Designing a minibinder for Trichoplax Abitram

How can a small helical protein cover a surface where oily and charged side chains lie side by side? This site on the Trichoplax protein Abitram mixes aromatic and aliphatic groups with acids and bases. A binder has to bury the former without stranding the latter away from water or a partner.

Target sequence: MQRYLQFVDRYFTPLYQLNVKGKALEDHLILQHSNRICIVAVAPSHAMFQCRRKITNVDFQVTSKLNRLDNKVSGKRKRGAQMVNETSPLCHITCDDGSKYTISSCVKGKLIEINELLIENPDLLAEKPCTEGFIAVILPRKVNRDKNGDDPILGDGFLSKESYCKAIADRVSD

Starting binder, 65 residues: SVEELFDKLHDQAPDKIDDIFQLRVLYNRYKENPEKASKIINFLKSQIENGVSEEALIKFIKEMR

Structure prediction before any mutation:
């Protein structure tokens, strides 16, 4: 797949989580910028992009009482932002074959933005999943400020692009 | 191009990436609206030429939401 060299590709580091929440092939992409913000996206290896599926709906009403569209963010401190944990749902995605997927934050912090374009243009997920088809922007907490050398958002569950590519190649040979 | 404007803005103030990315999200939201898109472009140009102001970024983002 040929990518444009875009702002995100130039300044963000891709990190991957495979099989999020133990669900096979529900692979997520986190684009990290210098511990300031993270973009949550869907990894190109995700099941939703397989078997000629067409994405028909992206729903930010994640529970009966919680809609990510109600997020209100203002000021330098991003007051009013919804808080998310690593397992917090950001949206539910429905495909034309009836399959449904939940996108999790993978990152603990403040929800800064959601990609409202996906509501009217769900095809962006399939066409440009790592750029214009991103899911959300998270401002991580300063939880590990006191731990020298620790990345505040990186746990043991994130793969580099190199490790991700190897893991995906190993899937096919299995 | 708009990509060059965002590159230049980031080069001048990489520590403001949270606000810069929010501007980029607003641009993508409004790129089919000529008045709002040009307002964002003109704001980018002004920040590049005159220097990046965090207060101006925050205020402009709030106004454009």

Every structure and every verdict on binding here comes from a prediction, with nothing measured. Each variant is compared with the parent sequence, the best design so far. Changes are always in the binder, and target residues are marked as such.

1. What happens with D18->H, N28->Q, R29->T and S46->D? Binder D18 and R29 form salt bridges with target K78 and E113 respectively, N28 grazes target L117, and S46 has no steady partner. The set is predicted to improve binding and becomes the parent sequence. The binder shifts: H18 lies against target I37 and hydrogen-bonds to K78, while Q28 meets target E132 and T29 meets target L117. Broader packing may outweigh the two lost salt bridges, though no single change can be credited.

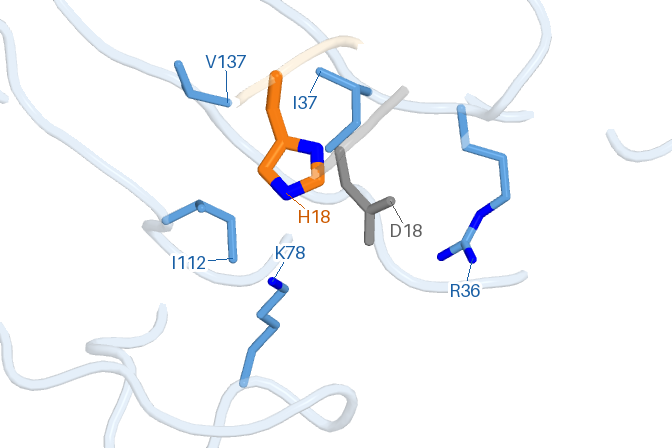
D18->H near target I37 and K78, with the old side chain gray, the new one orange and target residues blue. These views use one predicted model apiece and draw its polar contacts as dashes; a bond that most other predictions lack is treated as absent in the text.

2. How do E3->Q and H18->Y fare? Binder E3 only brushes target F7, while H18 contacts target I37 and K78. Computed binding goes down. No reliable pose emerges, so the lost charge and the larger ring both remain suspects.

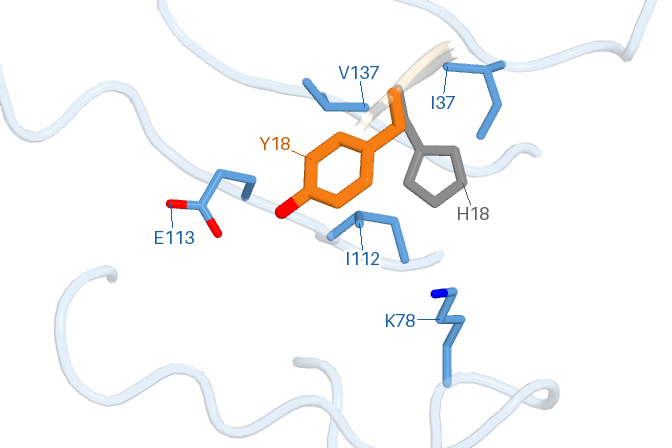
H18->Y beside target I37, K78 and I112.

3. What does E3->K do alone? It reverses the charge of a binder residue that scarcely reaches target F7. The change is predicted to impair binding severely, and the model cannot place the binder with confidence. Target R3 and R10 are nearby, so repulsion is a plausible cause: charge can matter without close contact.

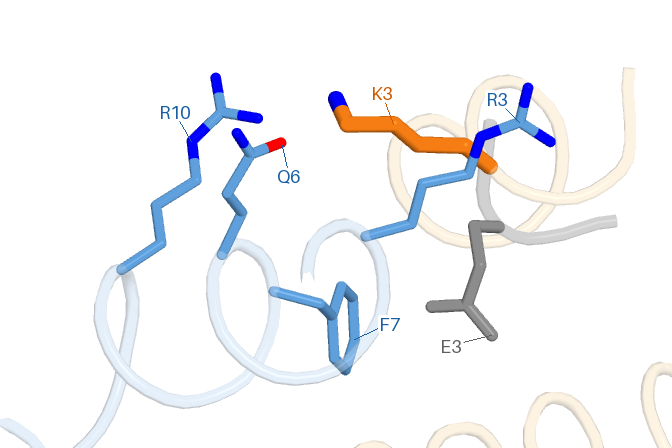
E3->K with target R3, Q6, F7 and R10.

4. What follows from E3->R, E4->D, D15->E and K16->N? Binder E3 grazes target F7, E4 has no lasting contact, and D15 and K16 skim target N35. Computed binding goes down sharply, with no trustworthy pose. Another positive charge at position 3 could be enough to explain this, leaving the other changes unjudged.

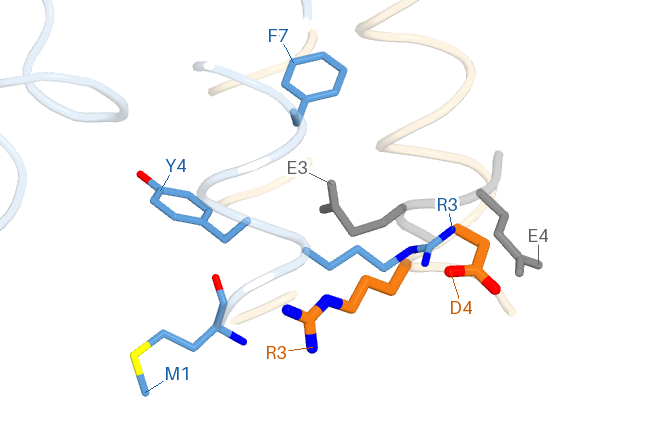
E3->R and E4->D laid onto the parent pose, near target R3, Y4 and F7.

5. What about P14->I, R24->P, E54->A and R65->Q? The backbone of binder P14 hydrogen-bonds to target N35, and R24 rests on target F7. Binder E54 pairs with target K78, and R65 with target E113 and E116. Together the changes are predicted to impair binding greatly, and the pose is uncertain. Proline probably disrupts the second helix, though removing the salt bridges may also count.

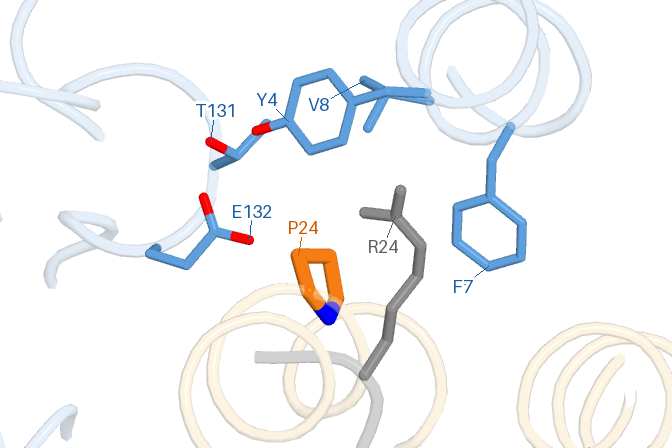
R24->P laid onto the parent pose, near target F7, V8 and T131.

6. How does the interface respond to E3->T, D11->N, R24->V and V25->Y? Binder E3 and D11 lightly touch target F7 and Y11 respectively, R24 covers target F7, and V25 sits against target E132 and F134. Computed binding goes down. V24 meets target Y4 and F7, and Y25 reaches target E113, N115, F134 and the E116 backbone. However, binder H18 leaves target I37, and L26 leaves target L117. The bulky tyrosine may unsettle neighboring contacts, and the acid at position 3 is missing too.

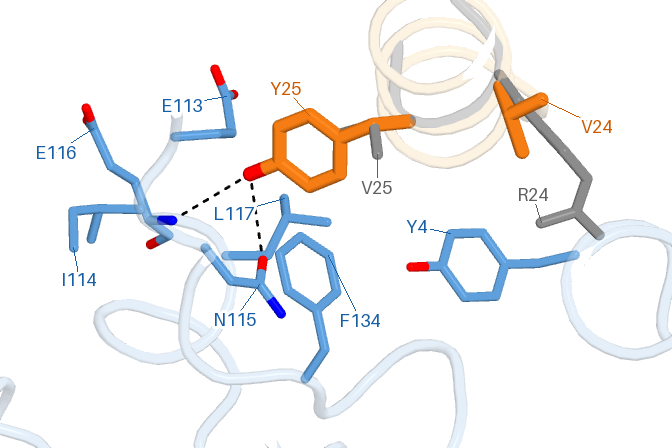
V25->Y and R24->V, with the old binder laid onto the new pose, near target Y4, E113, N115 and F134.

7. What comes of D15->E and Q22->L? Binder D15 just reaches target N35, and Q22 lies against target E113. Computed binding goes up, and both changes join the parent sequence. The E15 backbone hydrogen-bonds to target N35, while L22 keeps the contact with target E113 and adds F134. Leucine plausibly suits that aromatic surface better than an amide does, but either change could be responsible.

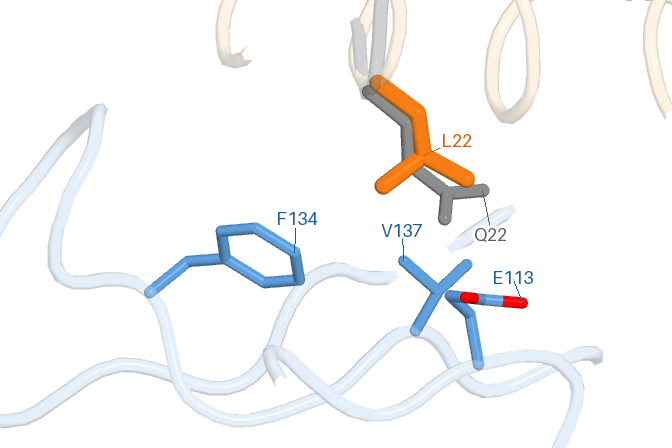
Q22->L beside target E113, F134 and V137.

8. What is the effect of P14->A and E15->Q? In this binder loop, P14 brushes target H33 and N35, and E15 makes the backbone bond to target N35. The pair is predicted to impair binding heavily, leaving no dependable pose. Proline may hold the loop in shape, or the glutamate's charge may matter.

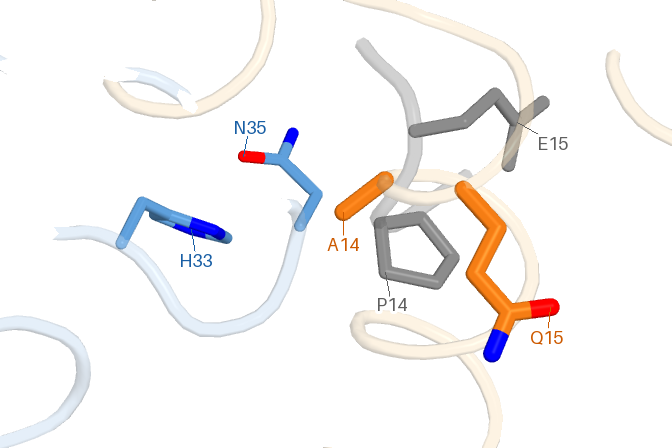
P14->A and E15->Q near target H33 and N35.

9. What does R24->Y do alone? Binder R24 hydrogen-bonds to target Q6 and leans on F7. This change is predicted to improve binding and is carried forward. Y24 spans target F7 and T131, and binder E3 and H10 also gain contacts with target F7. The ring likely offers a broader, firmer packing surface than arginine, and it removes a positive charge near a basic stretch of the target.

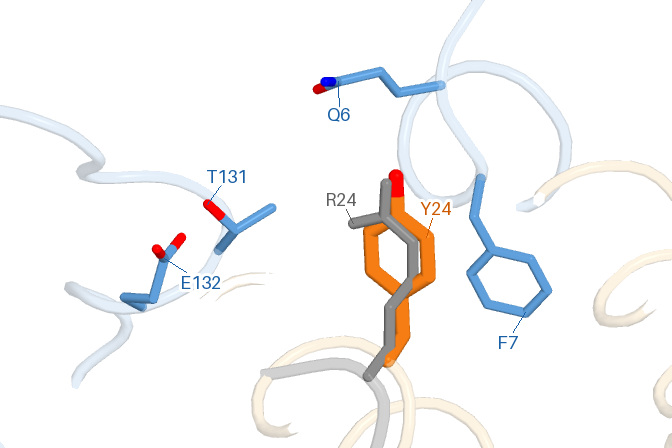
R24->Y among target Q6, F7, T131 and E132.

10. Where do F6->V and D7->G lead? Binder F6 touches target F7, while D7 forms a salt bridge with target R10 and both packs against and hydrogen-bonds to target Y11. Computed binding goes down. V6 still reaches target F7, but G7 hardly meets either former partner. Less covered surface and glycine's tendency to loosen a helix are likely costs.

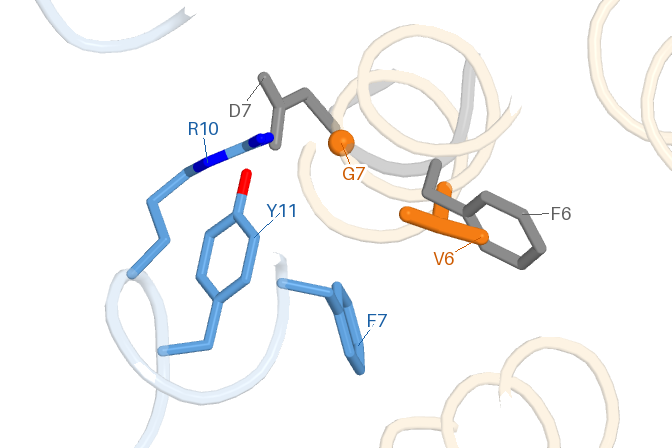
D7->G and F6->V facing target F7, R10 and Y11.

11. How do E3->P, H10->Y, E15->D and V25->S fare? Binder E3 now bonds to target R10 and the F7 backbone, and H10 contacts target F7, Y11 and H33. The backbone of binder E15 bonds to target N35, and V25 covers target T131, E132 and F134. A large drop in computed binding follows. P3 loses the salt bridge, Y10 loses target F7, and D15 loses its hydrogen bond. S25 keeps target F134 and bonds to the T131 backbone, which apparently cannot offset so many losses.

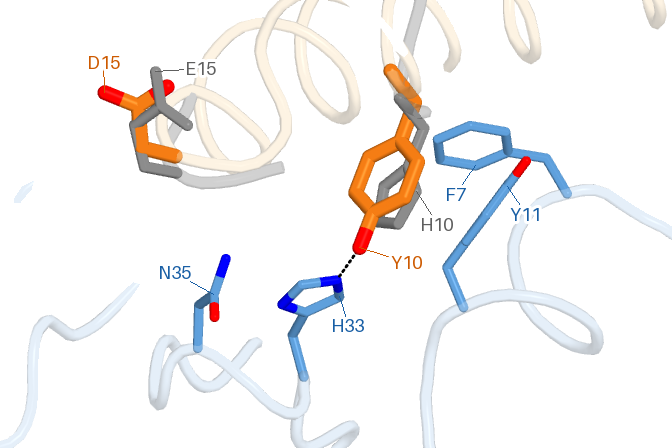
H10->Y and E15->D with target F7, Y11, H33 and N35.

12. What happens with E15->L and Y24->F? Binder E15 supplies the backbone bond to target N35, and Y24 bridges target F7 and T131. The variant is predicted to impair binding. L15 lies on target R36 instead, and F24 contacts target Q6, F7 and V8 but not T131. Either the loop's lost bond or the ring's shorter reach could account for this.

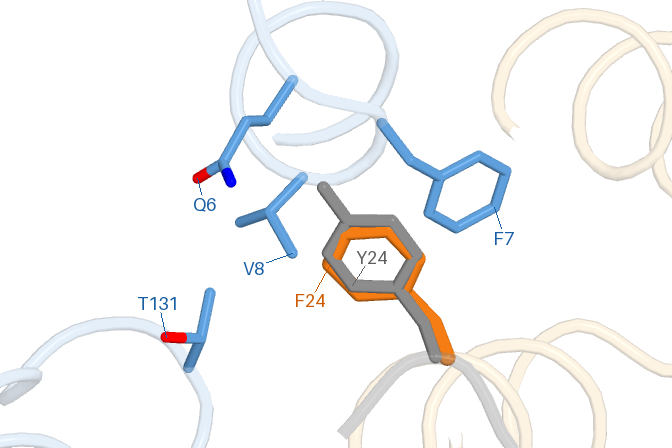
Y24->F near target Q6, F7, V8 and T131.

13. What do D19->L and T29->Y bring? Binder D19 has no stable contact, and T29 only skims target L117 and E132. Computed binding goes up, making this the parent sequence. L19 still has no regular partner, whereas Y29 packs against target L117 and L124 and hydrogen-bonds to N121. Tyrosine suits a leucine patch with a polar edge and is the likelier contributor, although it is not tested alone.

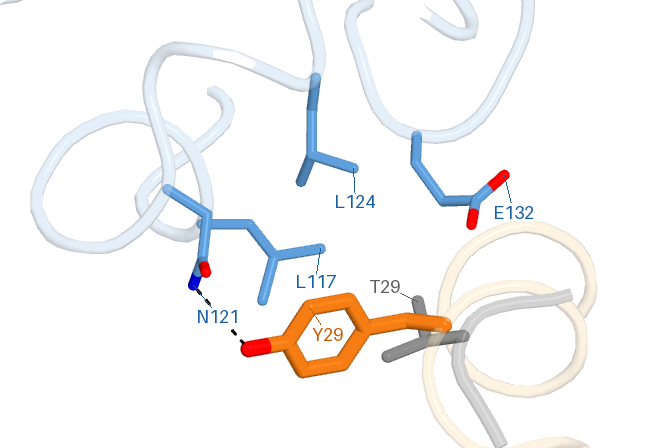
T29->Y beside target L117, N121 and L124.

14. What follows from L22->V and R65->L? Binder L22 rests on target E113 and F134, and R65 forms a salt bridge with target E113. Computed binding stays about level, and the parent sequence is kept. V22 no longer reaches target F134, while binder L65 and L26 both meet target L117. The new nonpolar contacts may balance the losses.

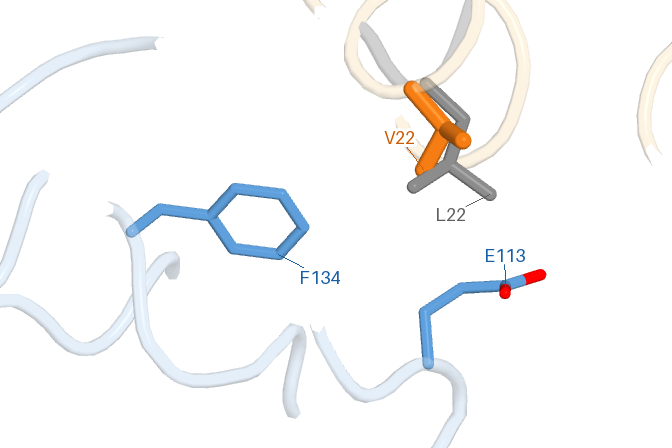
L22->V next to target E113 and F134.

15. What about E15->Q, I17->L, Q28->Y and E54->W? Binder E15 bonds through its backbone to target N35, and I17 nestles among target F7, F12, H33 and I37. Binder Q28 touches target E132, and E54 pairs with target K78. Computed binding goes down steeply. L17 and Y28 keep the same partners, but Q15 loses its bond and W54 merely grazes target K76 and K78. The loss of two acids may be responsible, though the contacts do not fully explain so large a fall.

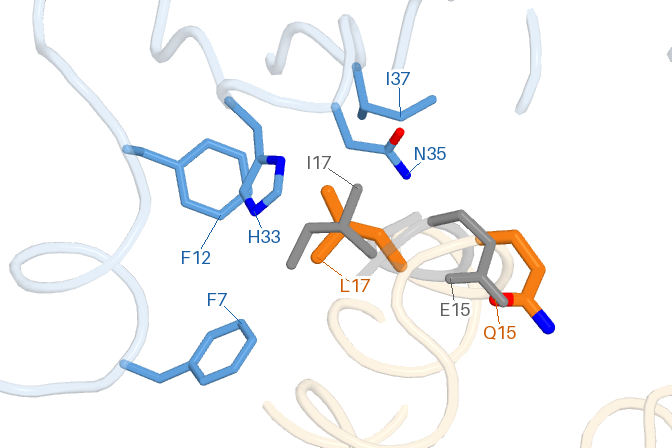
I17->L and E15->Q among target F7, F12, H33, N35 and I37.

16. How do D7->Q and D11->R affect the first helix? Binder D7 bonds to target R10 and Y11, and D11 brushes target Y11. Predicted binding is essentially unchanged, so neither change is adopted. Q7 packs against both target residues without the polar bonds, and R11 finds no steady partner. Binder E3 also loses its salt bridge with target R10, suggesting that these particular ion pairs are dispensable.

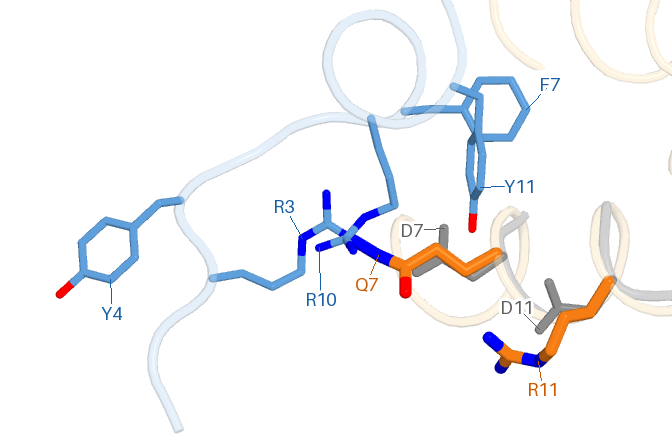
D7->Q and D11->R near target F7, R10 and Y11.

17. What comes of D7->L and Y29->S? Binder D7 engages target R10 and Y11, while Y29 contacts target L117, L124 and N121. These changes are predicted to impair binding. L7 packs against target F7, R10 and Y11, but S29 only grazes target L117 and E132. Since position 7 can lose its charge at little predicted cost, uncovering the leucine patch is the more probable cause.

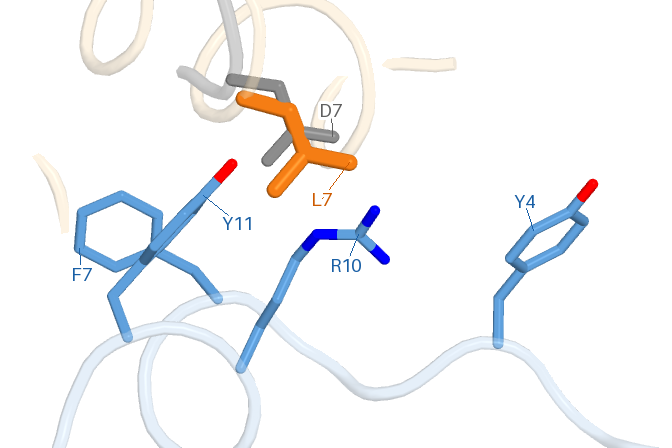
D7->L facing target F7, R10 and Y11.

18. What does I17->A do alone? Binder I17 contacts target F7, F12, H33 and I37. Computed binding holds roughly steady, and the parent sequence stands. A17 retains only target H33, while binder P14 gains a backbone bond to target N35 and F21 reaches target T131. Such adjustments may compensate, so a residue with many neighbors need not be essential.

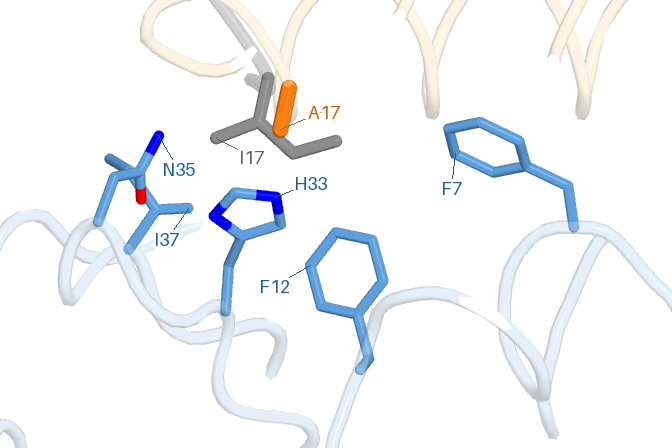
I17->A among target F7, F12, H33 and I37.

The best design overall is variant 13, which has a confidently modelled interface and is predicted to bind far better than the start. It carries D15->E, D18->H, D19->L, Q22->L, R24->Y, N28->Q, R29->Y and S46->D.

Final sequence: SVEELFDKLHDQAPEKIHLIFLLYVLYQYYKENPEKASKIINFLKDQIENGVSEEALIKFIKEMR

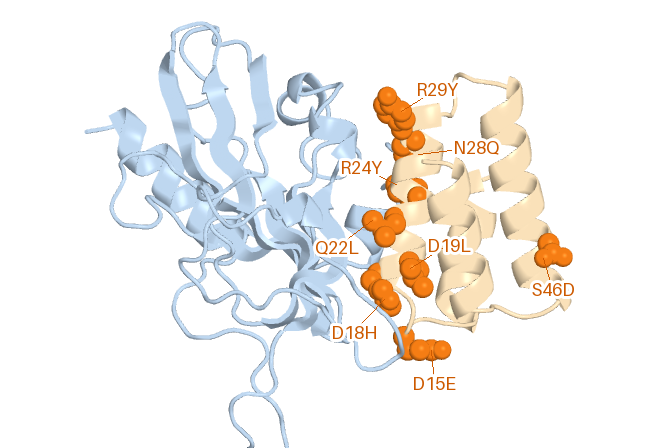
The final complex, with the target pale blue, the binder pale orange and side chains that differ from the start as orange spheres.

For this target, the predictions favor a largely nonpolar face on the binder's second helix, with rings that have polar tips. Binder Y24 spans target F7 and T131, and is the only gain isolated by a single change. Binder Y29 covers target L117 and L124 while bonding to N121. Binder F21, never varied, lies on target V8, I39, F134 and V137, with the medium-sized L22 and V25 also meeting target F134.

Around this face, the predictions favor an acid at binder position 3 near target R10, F6 and H10 against target F7, and the P14 and E15 loop beside target N35. Binder H18 and E54 partner target K78. Most of this support comes from grouped changes and is tentative. Binder position 17 tolerates alanine, and positions 7 and 65 can give up their salt bridges in some combinations.

The clearest thing to avoid is positive charge at binder position 3. The predictions also argue, less directly, against proline or glycine in the contacting helices, a small side chain at position 29, and a bulky or small polar replacement for V25.